# Mutating a minibinder against a Clostridioides difficile OmpA/MotB family protein

The target is an OmpA/MotB family protein from Clostridioides difficile, possibly a single domain of it.

Target sequence: MSELKVDSKATLNKVYDMIKMMKNKIVIEGHTDNVPVKSSTHESNWDLSSSRAVSVVRYFVEEKGMDPRLFSATGCGEYQPLVSNETAKGRAENRRVNILITID

Starting binder sequence: MSSEEAAEEAFEMLVEMGRLGAKDPKIAKLYKELFERLLKLGVIELRIKEDNKASPKKLKKVIRLIKEAYKRIKQ

Every structure here, and every verdict on whether a mutation strengthens, weakens or maintains binding, is computed rather than measured.

## 1. What does Asn52→Ala do in the binder's second strand?

Result: The mutation is predicted to be tolerated. Asn52 rests against the target's Asp7 and Ser8 and hydrogen bonds to Ser8. Alanine gives up Ser8 but keeps the Asp7 contact and a backbone hydrogen bond to target Thr11, so the amide appears to add little. The starting sequence remains the working design.

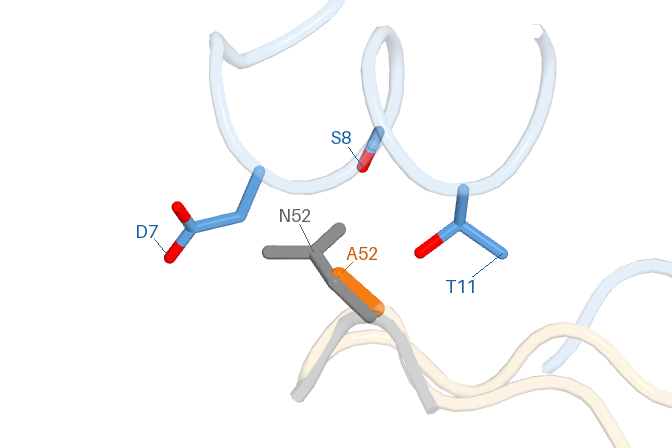
Asn52→Ala beside target Asp7, Ser8 and Thr11, with the old side chain gray, the new one orange and target residues blue. These views use one predicted model apiece and draw its polar contacts as dashes; the description keeps to bonds found in a majority of the models.

## 2. What about Asn52→Gly at the same position?

Result: Glycine is expected to help. The contacts with target Asp7 and Ser8 disappear, leaving only the backbone hydrogen bond to Thr11. Lost contacts do not explain a gain, but glycine can adopt backbone angles that strain other residues, which may suit this spot just past a loop. This mutant becomes the working design.

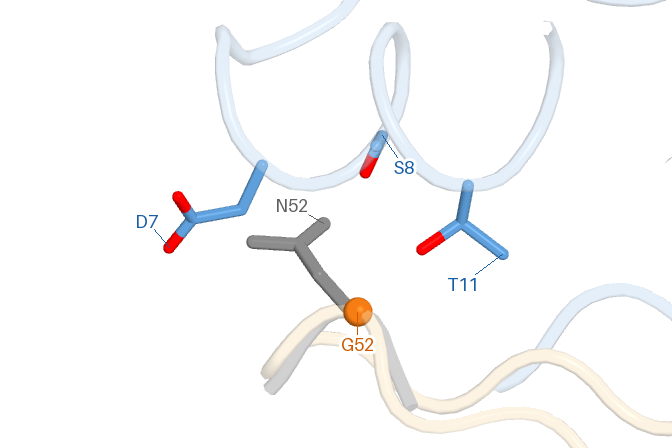
Asn52→Gly with target Asp7, Ser8 and Thr11.

## 3. How does Tyr31→Lys fare in the second helix?

Result: Predicted binding is about the same. Tyr31 lies against target Met18, Met21 and Met22 and hydrogen bonds to the Met18 backbone. Lysine keeps that bond without the packing. Binder Lys32 also loses Met21 and Met22, and Phe35 loses target Ile101, while Phe11 gains target Thr11. The ring seems dispensable, but the mutation is not kept.

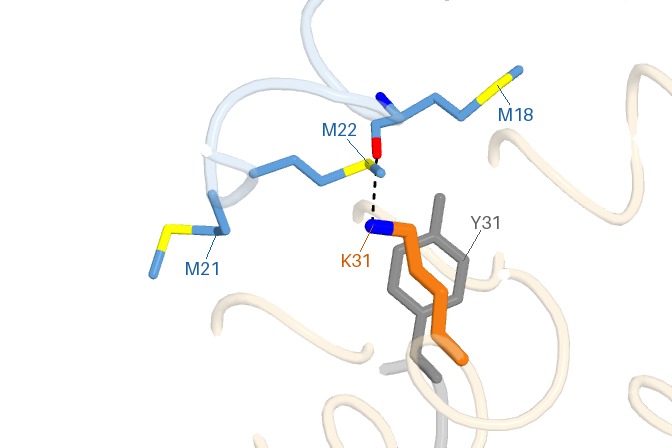
Tyr31→Lys with target Met18, Met21 and Met22.

## 4. What happens with Lys49→His in the first strand?

Result: This swap is expected to be neutral. Lys49 forms a salt bridge with target Glu93, whereas histidine hydrogen bonds to that residue's backbone and leans on Glu93 and Arg96. Hydrophobic contacts shift elsewhere, and binder Glu4 no longer sits near the like-charged Glu93. These changes plausibly offset the lost bridge. Lys49 stays.

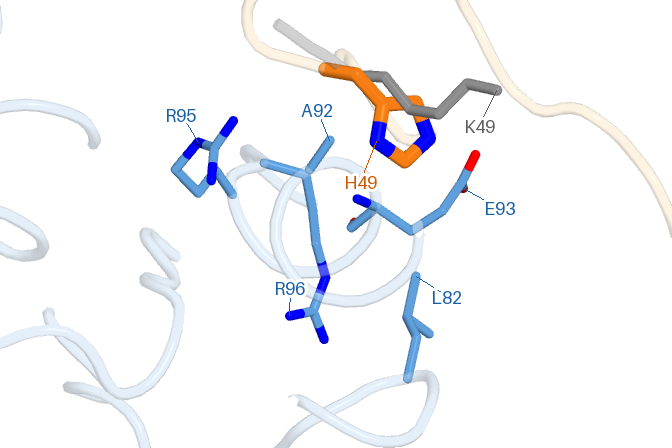
Lys49→His with target Leu82, Ala92, Glu93, Arg95 and Arg96.

## 5. What is the effect of Glu50→Tyr in the loop between the strands?

Result: Tyrosine is predicted to be severely damaging. Glu50 makes salt bridges with target Arg52 and Arg95. The new ring lies against these arginines and its backbone hydrogen bonds to that of Arg95, but an uncharged side chain cannot balance their charge. This pocket probably needs an acid, and the working design keeps Glu50.

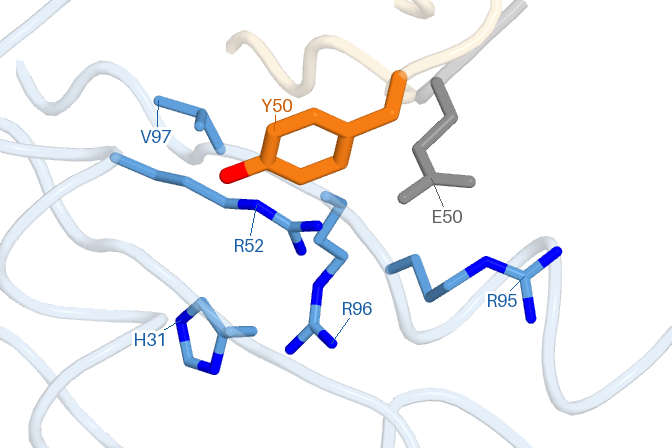
Glu50→Tyr with target His31, Arg52, Arg95, Arg96 and Val97.

## 6. How does the first strand respond to Glu45→Gly?

Result: The mutation is expected to hurt. Glu45 packs against target Leu100, while glycine only grazes Ile99 and Leu100. Even a charged side chain has carbon atoms that can cover a hydrophobic neighbor. Glycine is also a poor strand former, so it may loosen the segment that pairs with the target's sheet. Glu45 is retained.

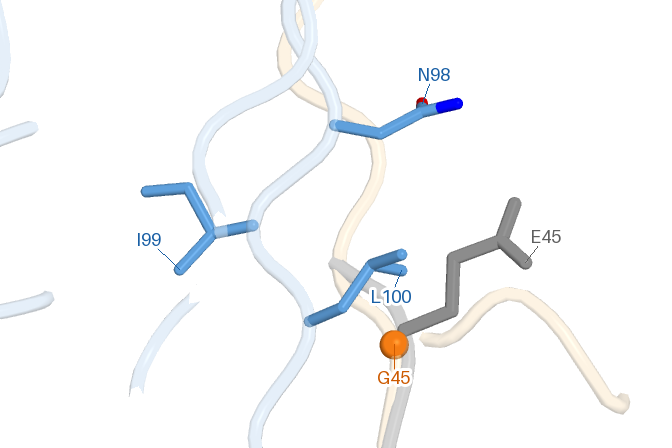
Glu45→Gly with target Asn98, Ile99 and Leu100.

## 7. What does Gly52→Tyr bring to the second strand?

Result: It is predicted to diminish binding. Tyrosine keeps glycine's backbone bond to target Thr11 and adds contacts with Lys5, Asp7 and Ser8. However, binder Lys49 loses its salt bridge to Glu93, and Glu50 its bridge to Arg52. Fitting the ring may displace the preceding residues, trading useful charge pairs for surface contact. Gly52 stays.

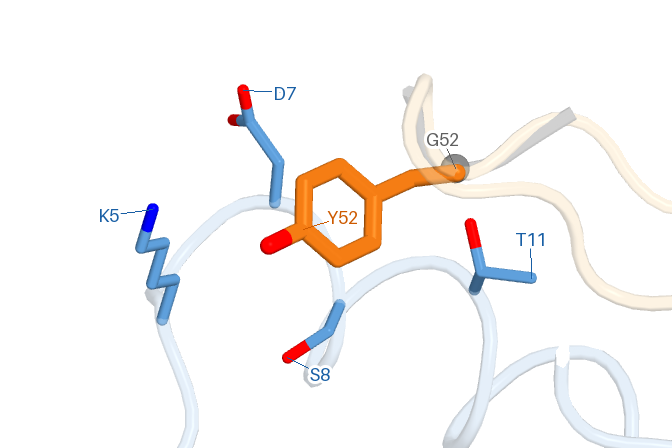
Gly52→Tyr with target Lys5, Asp7, Ser8 and Thr11.

## 8. What follows from Gly21→Phe in the first helix?

Result: Phenylalanine is expected to hurt here. Binder Gly21 hardly reaches target Met21, and the new ring settles on Met21 and Met22. Aromatics often pair well with methionine, but binder Tyr31 and Lys32 lose their own contacts with Met21. The ring may be crowding an already occupied patch, and it is not adopted.

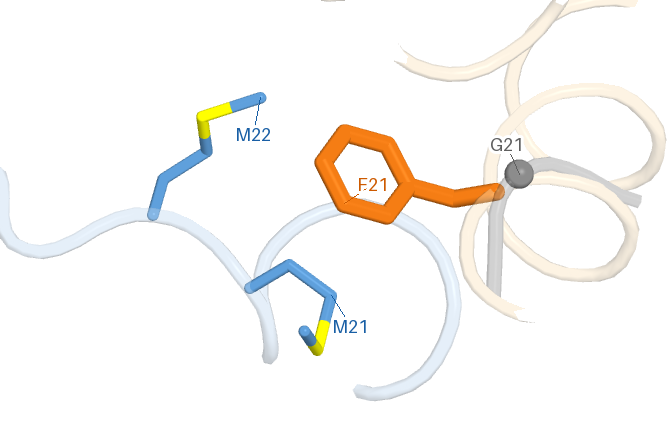
Gly21→Phe with target Met21 and Met22.

## 9. How does Val43→Pro play out in the loop before the first strand?

Result: Proline is predicted to boost binding. Val43 touches target Leu100 and Thr102, and proline touches only Thr102, so added contact is not the explanation. Its ring restricts the backbone, which may hold the start of the strand ready to pair with the target. Pro43 joins Gly52 in the working design.

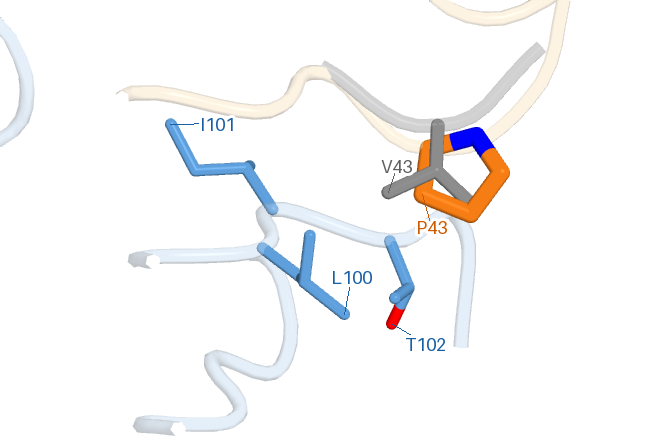
Val43→Pro with target Leu100, Ile101 and Thr102.

## 10. What does Val15→Trp change in the first helix?

Result: The mutation is predicted to be damaging. Binder Val15 contacts target Lys14, and tryptophan extends to Met18 as well. Meanwhile, binder Phe11 loses its hold on target Lys14 and Val15. Despite new contacts from binder Leu39 to Ile101 and Lys49 to Glu93, the bulky indole seems to cost more than it adds. Valine stays.

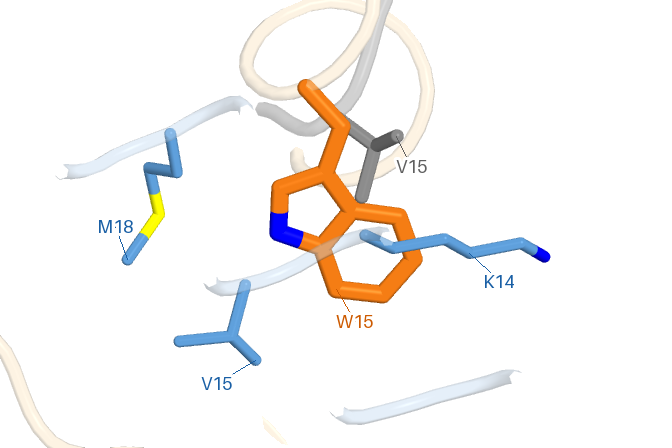
Binder Val15→Trp with target Lys14, Val15 and Met18.

## 11. What comes of Pro43→Ala in the loop?

Result: Alanine is expected to hurt. Proline sits against target Thr102, whereas alanine merely brushes Ile101 and Thr102. It offers less surface and frees the backbone, consistent with the idea that proline shapes this loop. Pro43 is kept.

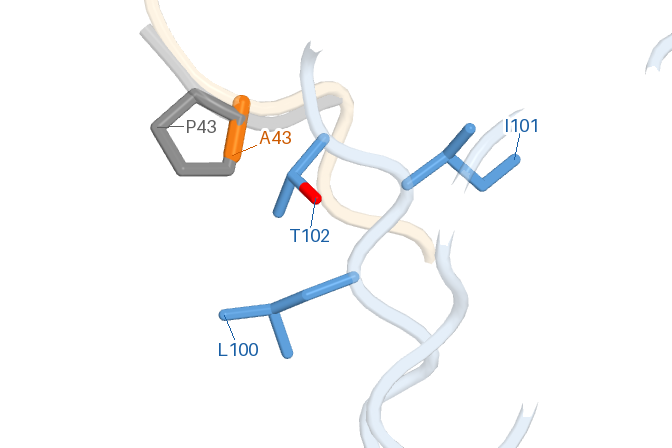
Pro43→Ala with target Leu100, Ile101 and Thr102.

## 12. How does the first helix respond to Arg19→Pro?

Result: This mutation is predicted to diminish binding sharply. Arg19 lies against target Asp17 and forms a salt bridge with it. The mutant has no reliable bound model, so its contacts are unknown. Proline removes the charge and also disrupts helical hydrogen bonding, and either could be responsible. Arg19 remains.

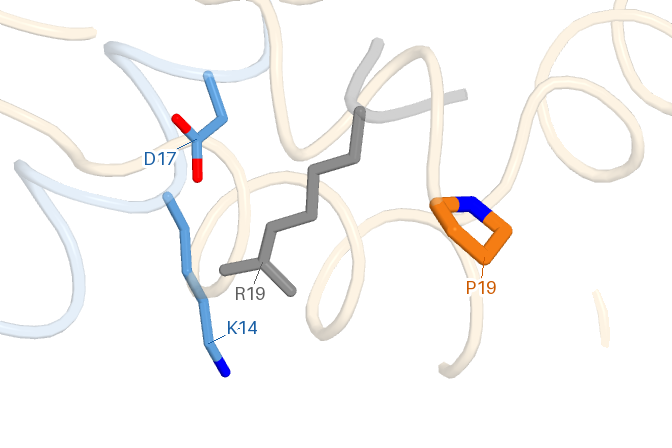
Arg19→Pro near target Lys14 and Asp17, with the mutant overlaid on the working design's pose.

## 13. Where does Pro43→Lys leave the design?

Result: Lysine is predicted to be damaging. It exchanges proline's contact with target Thr102 for one with Leu100. Valine also reached Leu100 and fared less well than proline, so that contact apparently cannot replace the ring's backbone restraint. The working design is unchanged.

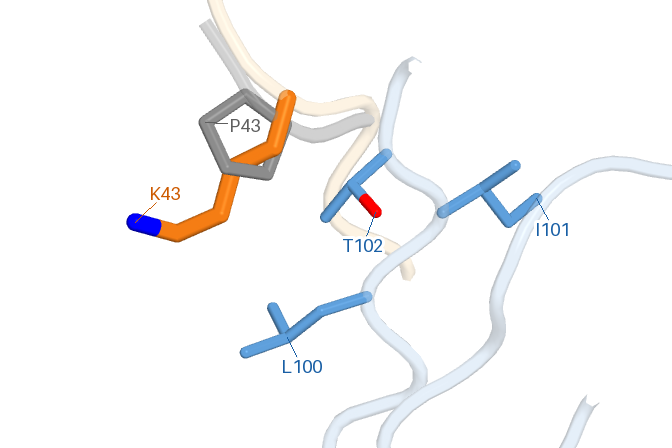
Pro43→Lys with target Leu100, Ile101 and Thr102.

## 14. What does Ile48→Val do in the first strand?

Result: The smaller residue is expected to be tolerated. Ile48 touches target Thr11 and Ile99 and pairs with the Val97 backbone. Valine loses only Ile99, and binder Lys49 gains packing against Glu93. Both residues are beta-branched and favor strands, which may matter more than the extra carbon. With no clear gain, Ile48 stays.

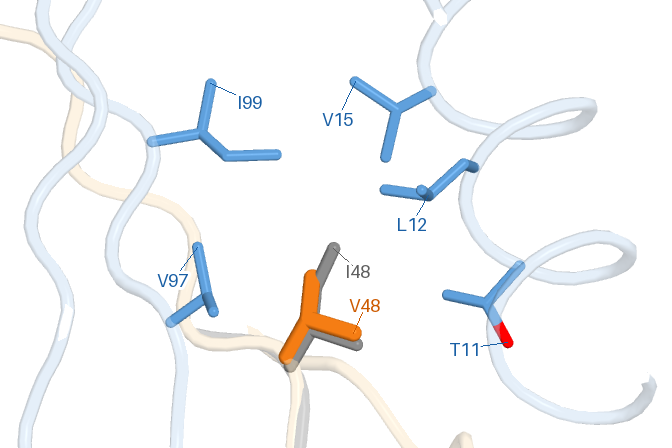
Ile48→Val with target Thr11, Leu12, Val15, Val97 and Ile99.

## 15. What happens with Leu14→Gln in the first helix?

Result: Glutamine is expected to hurt badly. Leu14 packs against target Met18, and the mutant yields no dependable binding pose. A polar amide is probably costly in these hydrophobic surroundings, and it might also destabilize the binder's own fold. Leucine is retained.

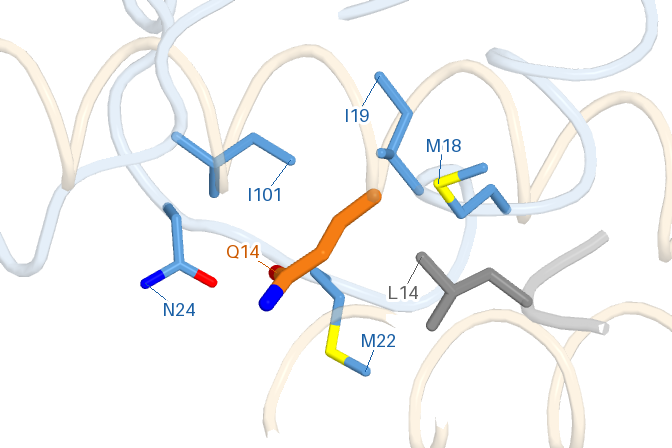
Leu14→Gln near target Met18, Ile19, Met22, Asn24 and Ile101, with the mutant overlaid on the working design's pose.

## 16. How does Pro43→Leu fare in the loop?

Result: Predicted binding falls steeply. Proline's contact with target Thr102 is gone and leucine finds no consistent partner, although binder Glu50 gains a backbone hydrogen bond with Arg95. Hydrophobicity alone seems insufficient here, though the contacts do not explain why leucine does worse than alanine or lysine. Pro43 stays.

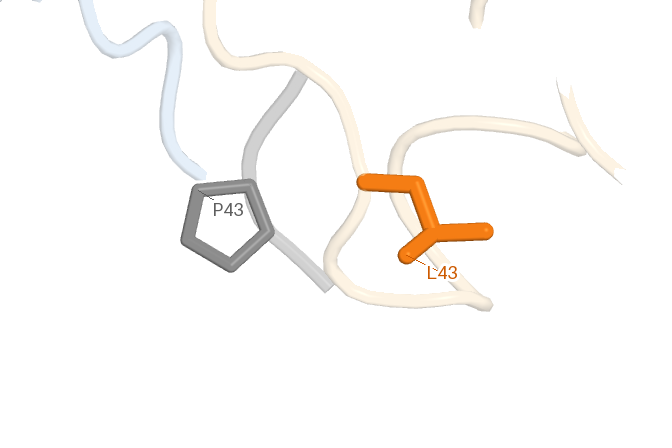
Pro43→Leu with the working design overlaid on the mutant's pose, and no target residue near enough to draw.

## 17. What is the effect of Phe35→Leu in the second helix?

Result: Leucine is predicted to leave binding roughly unchanged. Phe35 spans target Met22 and Ile101, while leucine reaches only Met22. Binder Tyr31 and Lys32 lose Met22, and binder Val15 picks up Met18. As at position 31, this helix seems able to spare an aromatic ring. The mutation is not carried forward.

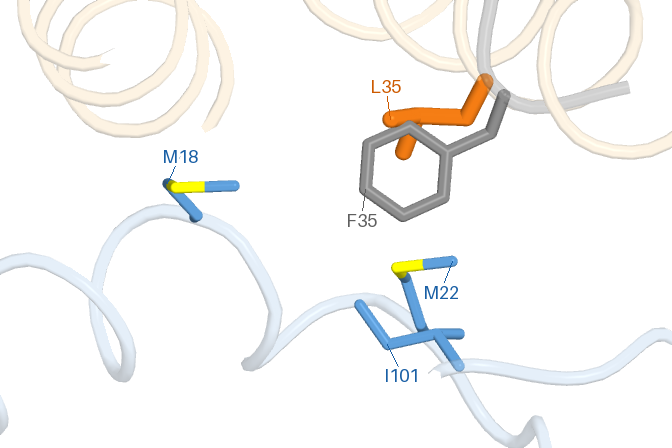
Phe35→Leu with target Met18, Met22 and Ile101.

## 18. What does Phe11→Tyr do in the first helix?

Result: The added hydroxyl is expected to hurt. Phe11 nestles against target Lys14, Val15 and Met18, and tyrosine loses Val15. Binder Glu45 also loses target Asn98, while Glu50 gains a backbone bond with Arg95. A polar tip may keep the ring from seating fully in this hydrophobic site. Phe11 is kept.

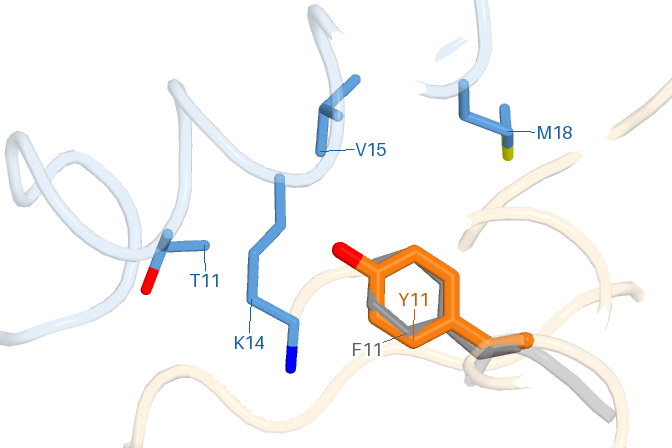
Phe11→Tyr with target Thr11, Lys14, Val15 and Met18.

## The final design

The best design carries Asn52→Gly and Val43→Pro. It is predicted to bind far better than the starting sequence, and its interface is modelled with confidence.

Final binder sequence: MSSEEAAEEAFEMLVEMGRLGAKDPKIAKLYKELFERLLKLGPIELRIKEDGKASPKKLKKVIRLIKEAYKRIKQ

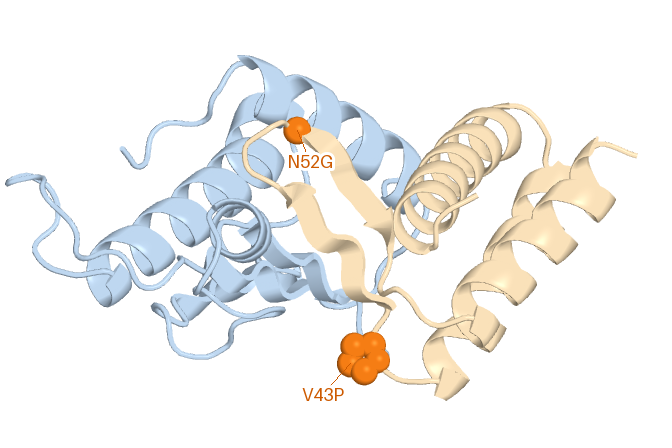
The whole final complex, with the target pale blue, the binder pale orange and side chains that differ from the start as orange spheres.

## What this target wants from a binder

The predictions favor a strand that extends the target's sheet, with the backbones of binder Ile44, Leu46 and Ile48 bonding to target Ile101, Ile99 and Val97. Position 48 accepts isoleucine or valine, and position 45 does better with a side chain covering target Leu100 than with glycine. Near the strand's ends, backbone shape seems to count most: proline is preferred at 43 and glycine at 52.

Around target Val15 and Met18, the models favor nonpolar side chains, notably binder Phe11 and Leu14, with Leu46 packing alongside. The second helix covers target Met21 and Met22 more forgivingly, accepting lysine at 31 or leucine at 35.

Among charged positions, the clearest predicted preference is for an acid at binder position 50, facing target Arg52 and Arg95. Binder Glu12 and Arg19 pair with target Lys14 and Asp17, though neither charge is tested in isolation, and histidine can replace the lysine at 49.

The predictions argue against large aromatics at binder positions 15, 21 and 52, where new contacts come at their neighbors' expense. They also disfavor added polarity at 11 and 14, and proline within the first helix at 19.